Biochemist: Which surface of the bacterial toxin HigB-2 does this nanobody cover?

The target is: MVIVETSVFTRLVCQLMEDEQYRKLQLVLIDNPKAGAVIPGSGGLRKVRWNLAGQGKRGGLRVIYYWTGALNEIYMLYVYSKNVRSDLSREQLRQLKQVVMKWEQ

The starting nanobody is: QVQLQESGGGLVQAGGSLRLSCAASGSISSLYAMGWYRQAPGKQRELVAVIWGDSPQYADSVKGRFTISRDNAKNTVYLQMDSLRPEDTAVYYCNAESLGISGDDYWGQGTQVTVSS

In silico complex, binder last:
Amino acid sequence: MVIVETSVFTRLVCQLMEDEQYRKLQLVLIDNPKAGAVIPGSGGLRKVRWNLAGQGKRGGLRVIYYWTGALNEIYMLYVYSKNVRSDLSREQLRQLKQVVMKWEQ
Amino acid sequence: QVQLQESGGGLVQAGGSLRLSCAASGSISSLYAMGWYRQAPGKQRELVAVIWGDSPQYADSVKGRFTISRDNAKNTVYLQMDSLRPEDTAVYYCNAESLGISGDDYWGQGTQVTVSS
């Protein structure tokens, strides 16, 4: 299993969680790449909730990723606090769909 | 492939405001996130704000003072900088991110922001 990060994901994840917490997230996704639900209309993008241990009222994070299936790669695309947004907008889904379709070529 | 053109930097008094603009052109259909980073002399470049669609995220140091927005019709991202402080002095760079294409991300040339005390 190969994990590939976008540059913006790397910078955001460094701000939102400690390295140990991110390593745990990586291991969970390596063990079960279907852990996040497929986002309807996205062409296979997934969203997973990730709750930071001992954080109390901070709430959880949302991680957007794409699992390539047979190629056994996970693309870590974006991460955000649930206080920012609960769901992706139609425009975000359209953008991701077009990018994912280019990947499948 | 993608060209980013920044504008709006300058000298401003502490407590004042500036608005930065960054226009994207070229092969922009693959872009999903745009944002602003800054680099003070002798420091590493750091994230200021990023926006994907209409969902902004901010560095803690600027939260509540800076606002990122995006005009998709013009392919332009803006950074409204209010309540500026001397520690906000830096070169500000626009960044655009594409997914899974051989290019990683794209950077503008930078615009200087100087906040006098």

Structural biologist: It covers the target helix bearing V8 and R11, the strand around Y78, and the stretch from R85 to V99. Numbering is sequential along each chain, with no antibody scheme. All structures and outcomes here are computed, and none has been tested experimentally.

Biochemist: What do Q57->W and I101->Y do in the nanobody?

Structural biologist: Q57 rests against target L12 and Y80 and hydrogen-bonds to Y78 and the V79 backbone, while I101 grazes target W103. Predicted binding is reduced. The nanobody cannot be placed reliably, so contacts offer no explanation.

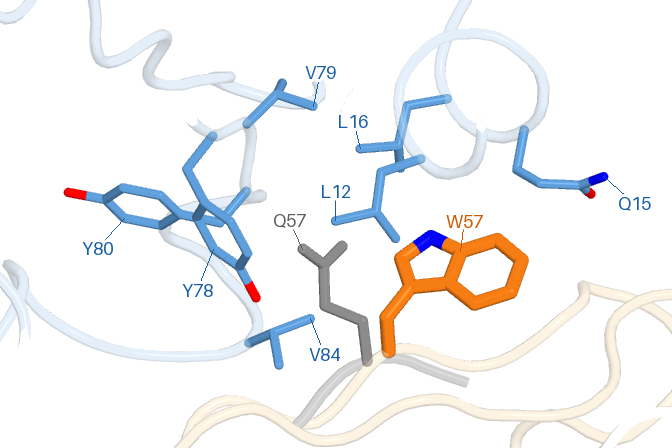
Q57->W near target L12, Y78 and Y80, with the old side chain gray, the new one orange and target residues blue. Each close-up shows one of several predicted models, with close polar atoms joined by dashes; the description keeps to bonds found in a majority of the models.

Biochemist: Back on the starting sequence, what about S30->N and S55->L?

Structural biologist: S30 brushes target K102, and S55 hydrogen-bonds to target R85 and Q92. The modelled interface improves, making this the best design so far. N30 stays peripheral, while L55 lies against target Y80, V84 and R85. Covering that largely nonpolar patch probably helps, though neither replacement is tested alone.

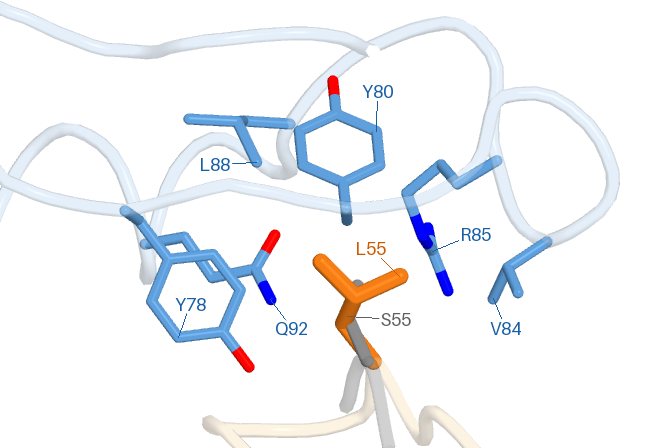
S55->L beside target Y80, V84 and R85.

Biochemist: Building on that, L55->E and I101->M?

Structural biologist: L55 covers that patch, and I101 now meets target V4 and W103. Predicted affinity decreases, so both replacements are dropped. M101 adds target T6 and Y75, but E55 leaves the patch for target Q92, the nanobody shifts, and its D54 loses a salt bridge to target R85. Glutamate may suit the patch poorly.

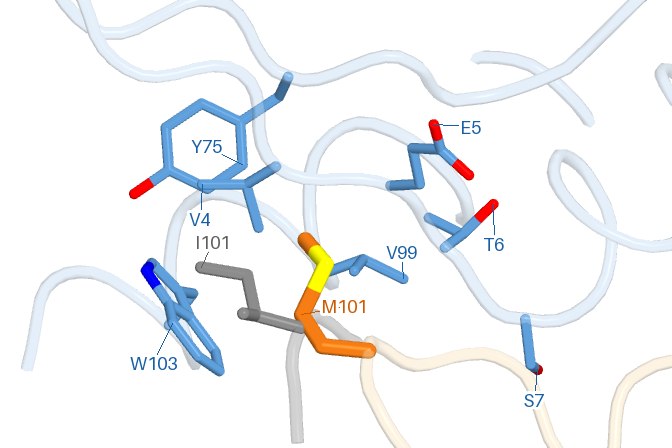
I101->M among target V4, T6, Y75 and W103.

Biochemist: How does A33->L fare?

Structural biologist: A33 hardly reaches target V8. The replacement is predicted to be beneficial and is kept. L33 contacts target V8 and Y78, suggesting that the longer hydrophobic side chain fills space alanine leaves empty.

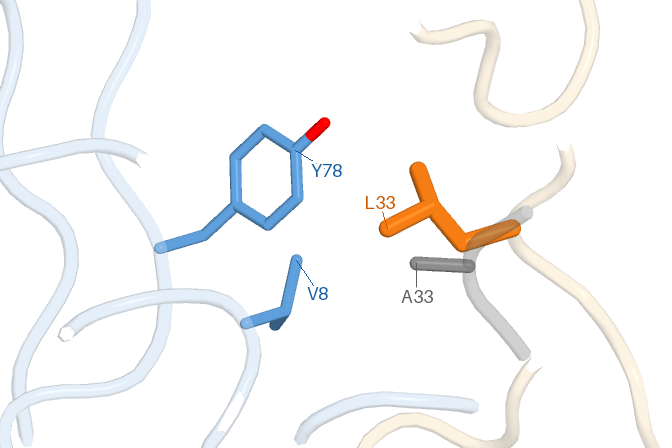
A33->L beside target V8 and Y78.

Biochemist: And L55->I with I101->Y?

Structural biologist: Here L55 touches target Y80 and V84, and I101 touches target V4 and W103. The modelled interface deteriorates sharply, and neither is retained. Y101 keeps both partners, but I55 keeps only V84, and binder L33 loses target Y78. Isoleucine branches closer to the backbone than leucine and may fit badly, although the tyrosine could also contribute.

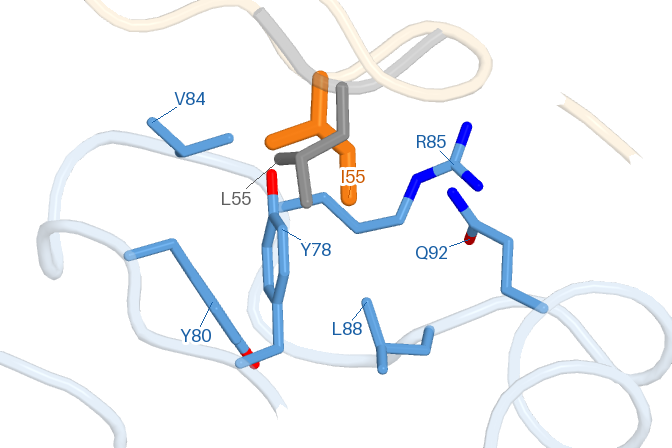
L55->I near target Y78, Y80 and V84.

Biochemist: What happens with Y32->E?

Structural biologist: Y32 leans on target Q95. Predicted binding is essentially unchanged, and tyrosine stays. E32 only skims Q95, so the aromatic contact seems to contribute little.

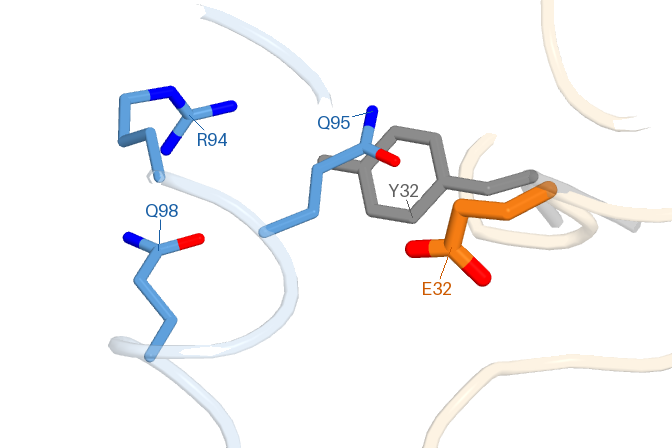
Y32->E near target R94, Q95 and Q98.

Biochemist: What about D54->I?

Structural biologist: In the best design so far, D54 just grazes target Q92. The replacement is expected to reduce affinity greatly and is discarded. I54 finds no stable partner, and binder P56 loses target V84. Those small changes hardly explain the drop; perhaps this loop needs a polar residue here, or tolerates branching near the backbone poorly.

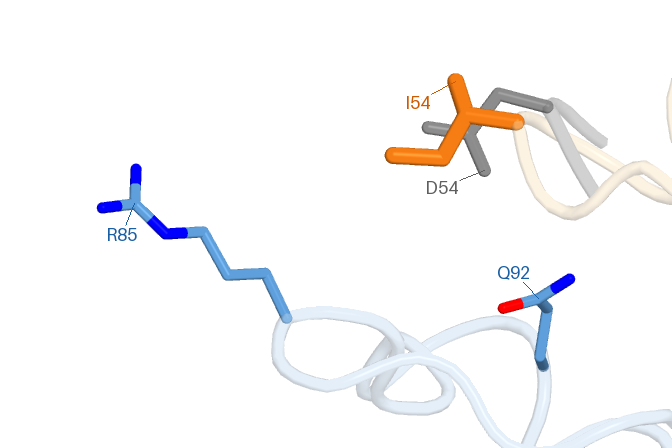
D54->I near target R85 and Q92.

Biochemist: What does E97->L do?

Structural biologist: E97 contacts target V8 and forms a salt bridge with target R11. Predicted affinity increases, and leucine is carried forward. L97 lies against target S7, V8 and R11, while binder Y37 gains a hydrogen bond to R11. Burying a carboxylate means stripping away its water, so nonpolar packing may be worth more here than the salt bridge.

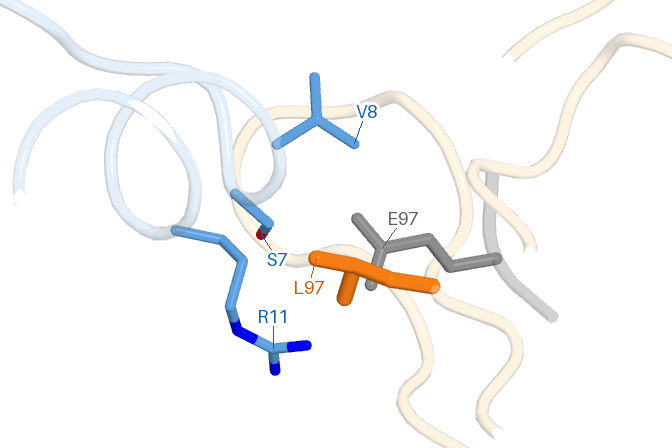
E97->L beside target S7, V8 and R11.

Biochemist: And L99->R?

Structural biologist: Binder L99 sits against target V99. This is predicted to be strongly deleterious, so leucine remains. R99 contacts target V8 instead. A charged group probably fits poorly in these hydrophobic surroundings, and a new salt bridge from binder D60 to target R58 does not compensate.

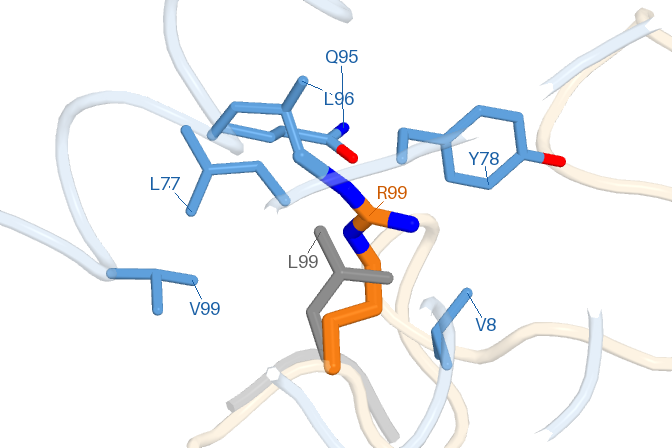
L99->R among target V8, L77, L96 and V99.

Biochemist: How about L31->I with L55->I?

Structural biologist: L31 touches target Q95, and L55 now spans target Y78, Y80, V84 and R85. Predicted binding is greatly reduced, and the pair is dropped. I31 has no consistent contact, and I55 retains only R85. Both designs containing I55 fare badly, which suggests that shape matters at that position, though neither isolates it.

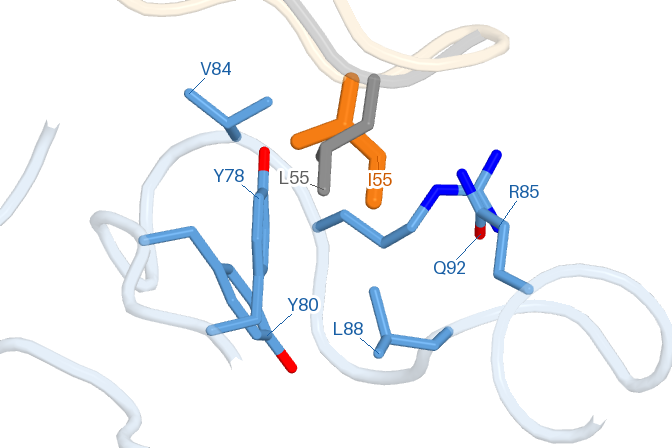
L55->I beside target Y78, Y80, V84 and R85.

Biochemist: What comes of D54->N?

Structural biologist: At this stage D54 forms a salt bridge with target R85. The replacement is predicted to be neutral and is not adopted. N54 merely brushes target S86, D87 and Q92. The charge therefore looks dispensable, and the contrast with isoleucine suggests that polarity or shape matters more.

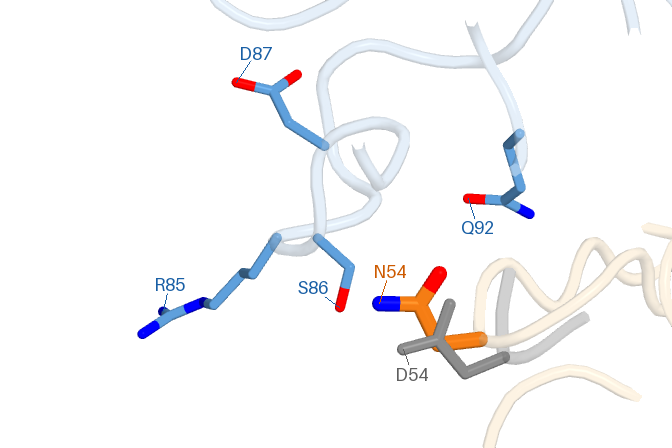
D54->N near target R85, S86, D87 and Q92.

Biochemist: And L97->Q together with S98->T?

Structural biologist: L97 covers target S7, V8 and R11, while S98 skims the first two. The modelled interface deteriorates, so neither is kept. Q97 loses S7, and T98 remains marginal. This fits a preference for a nonpolar side chain at binder position 97, although threonine may share responsibility.

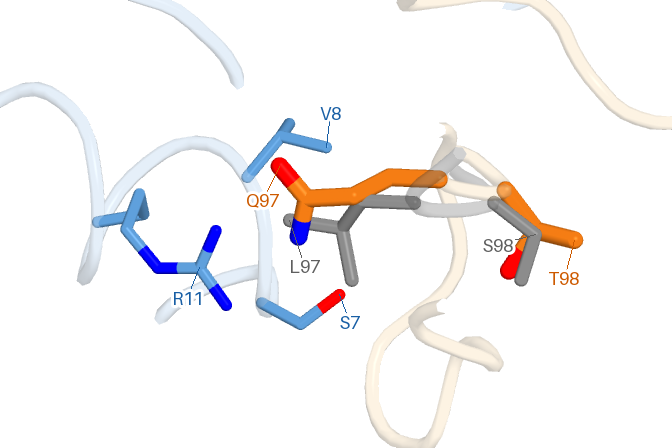
L97->Q and S98->T beside target S7, V8 and R11.

Biochemist: What about L33->V and P56->L?

Structural biologist: L33 now contacts target V8 and L12, and P56 contacts target V84. Predicted affinity is about the same, and the best design so far stands. V33 keeps V8, while L56 scarcely reaches V84. A smaller hydrophobic residue may suffice at binder position 33, unless the replacements offset each other.

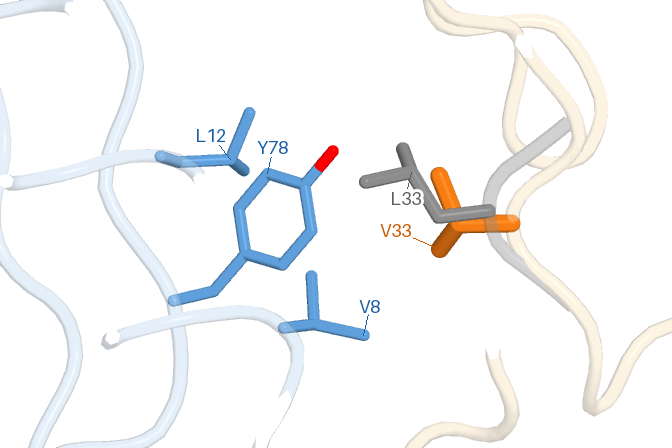
L33->V near target V8, L12 and Y78.

Biochemist: How do G53->L and L99->P fare?

Structural biologist: G53 lightly touches target Q92, and L99 rests on target V99. The pair is expected to reduce affinity and is set aside. L53 gains target Q95 and a backbone hydrogen bond to Q92, but P99 loses V99 and only grazes target S7 and V8. Proline may remove useful packing or distort the loop, though losing glycine's flexibility could also matter.

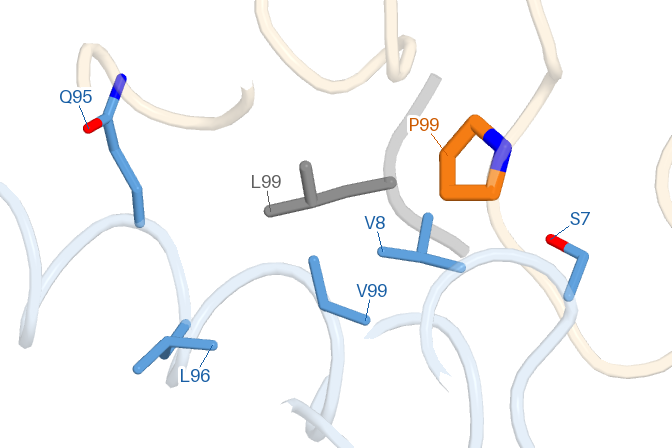
L99->P near target S7, V8 and V99.

Biochemist: And L55->M?

Structural biologist: L55 contacts target Y78, Y80, V84 and R85. Predicted binding is effectively unchanged, so leucine stays. M55 keeps those partners and adds target L88, while binder P56 loses V84. Like leucine, methionine is hydrophobic and unbranched next to the backbone, which may be what this patch requires.

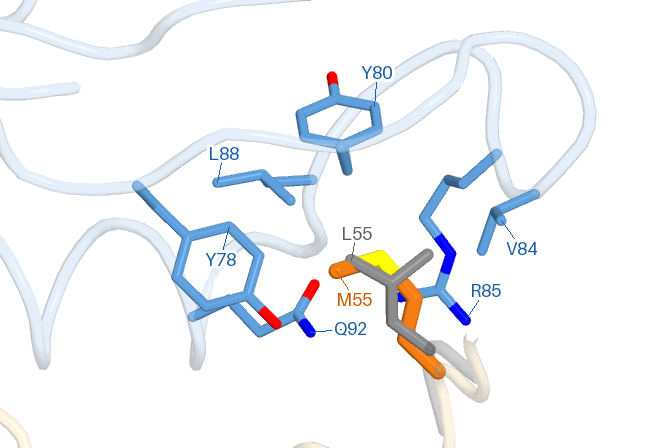
L55->M among target Y78, Y80, V84, R85 and L88.

Biochemist: What do D54->S and Q57->V do?

Structural biologist: D54 pairs with target R85, while Q57 touches target Y80 and hydrogen-bonds to the backbone of target V79 and S81. Predicted affinity decreases, and both are discarded. S54 only brushes target S86, and V57 contacts target L12. Valine's side chain cannot form hydrogen bonds, a plausible cause given that D54's charge seems dispensable, but the two effects are not separated.

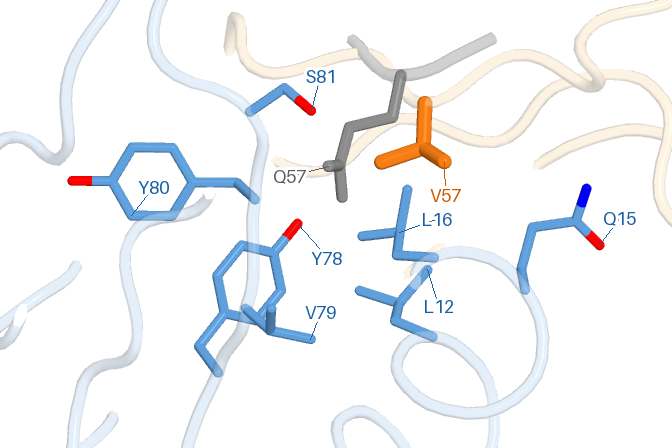
Q57->V near target L12, V79, Y80 and S81.

Biochemist: What about A59->Q?

Structural biologist: A59 just reaches target Q15. The replacement is predicted to be neutral and is left out. Q59 makes no lasting contact, so its extra length probably extends into solvent.

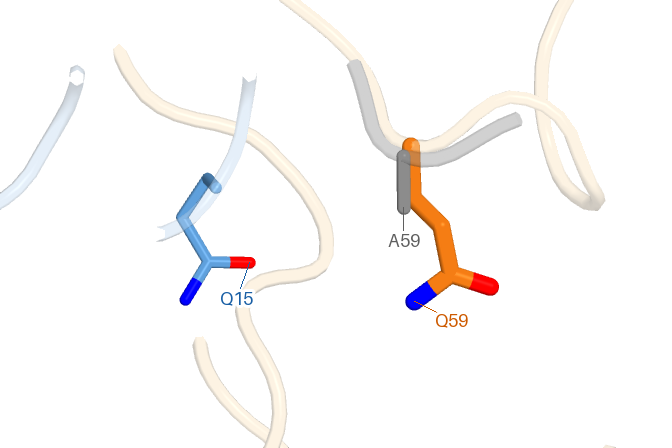
A59->Q near target Q15.

Biochemist: And L31->G with S102->P?

Structural biologist: L31 lies against target Q95, and S102 grazes target S7. The pair is expected to enhance affinity and is kept. Neither new residue makes much contact. Binder I101 gains target Y75 and V99, although backbone hydrogen bonds from binder G100 and I101 to target S7 are lost. Glycine loosens a backbone and proline restricts it, so the loops may settle differently, but neither replacement can be credited alone.

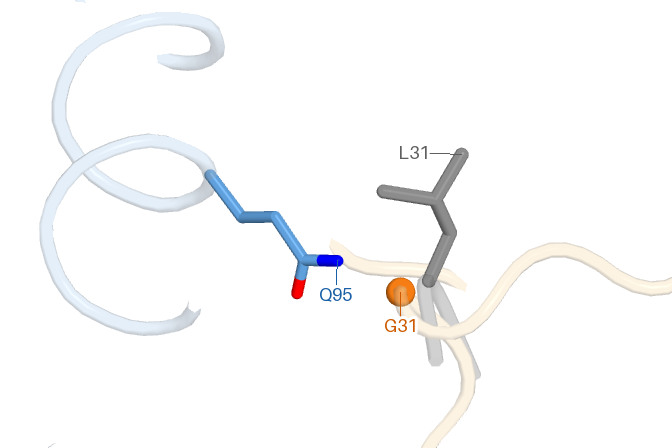
L31->G near target Q95.

Biochemist: Which design comes out best overall?

Structural biologist: That one, carrying S30->N, L31->G, A33->L, S55->L, E97->L and S102->P. Predicted binding is greatly improved over the start, and the interface is modelled with confidence.

Its sequence is: QVQLQESGGGLVQAGGSLRLSCAASGSISNGYLMGWYRQAPGKQRELVAVIWGDLPQYADSVKGRFTISRDNAKNTVYLQMDSLRPEDTAVYYCNALSLGIPGDDYWGQGTQVTVSS

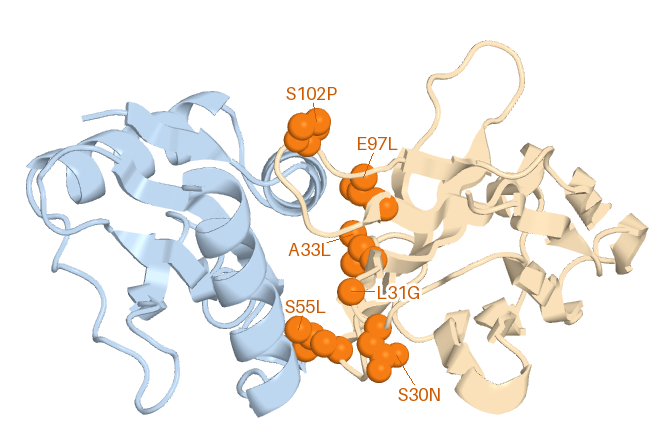
The final complex, with the target pale blue, the nanobody pale orange and side chains that differ from the start as orange spheres.

Biochemist: So what does this target want from a binder?

Structural biologist: The predictions favor hydrophobic side chains in three areas. Binder L33 and L97 cover the target helix around V8. Binder position 55 suits leucine or methionine against target Y78, Y80 and V84, alongside binder W52, which is never varied and reaches target L88, Q92 and L96. Binder L99 meets target V8 and L96, while I101 covers target V4, Y75, V99 and W103.

Polar contacts complete the interface: binder Q57 hydrogen-bonds to the target backbone at V79 and S81, and binder Y37, N95 and D105 engage target R11. The predictions also favor aspartate or asparagine at binder position 54, and G31 with P102 as a pair.

They argue most clearly against isoleucine at binder position 54 and arginine at 99. With less certainty, because the evidence comes from paired replacements, they disfavor isoleucine or glutamate at 55, tryptophan or valine at 57, glutamine at 97, proline at 99 and tyrosine at 101.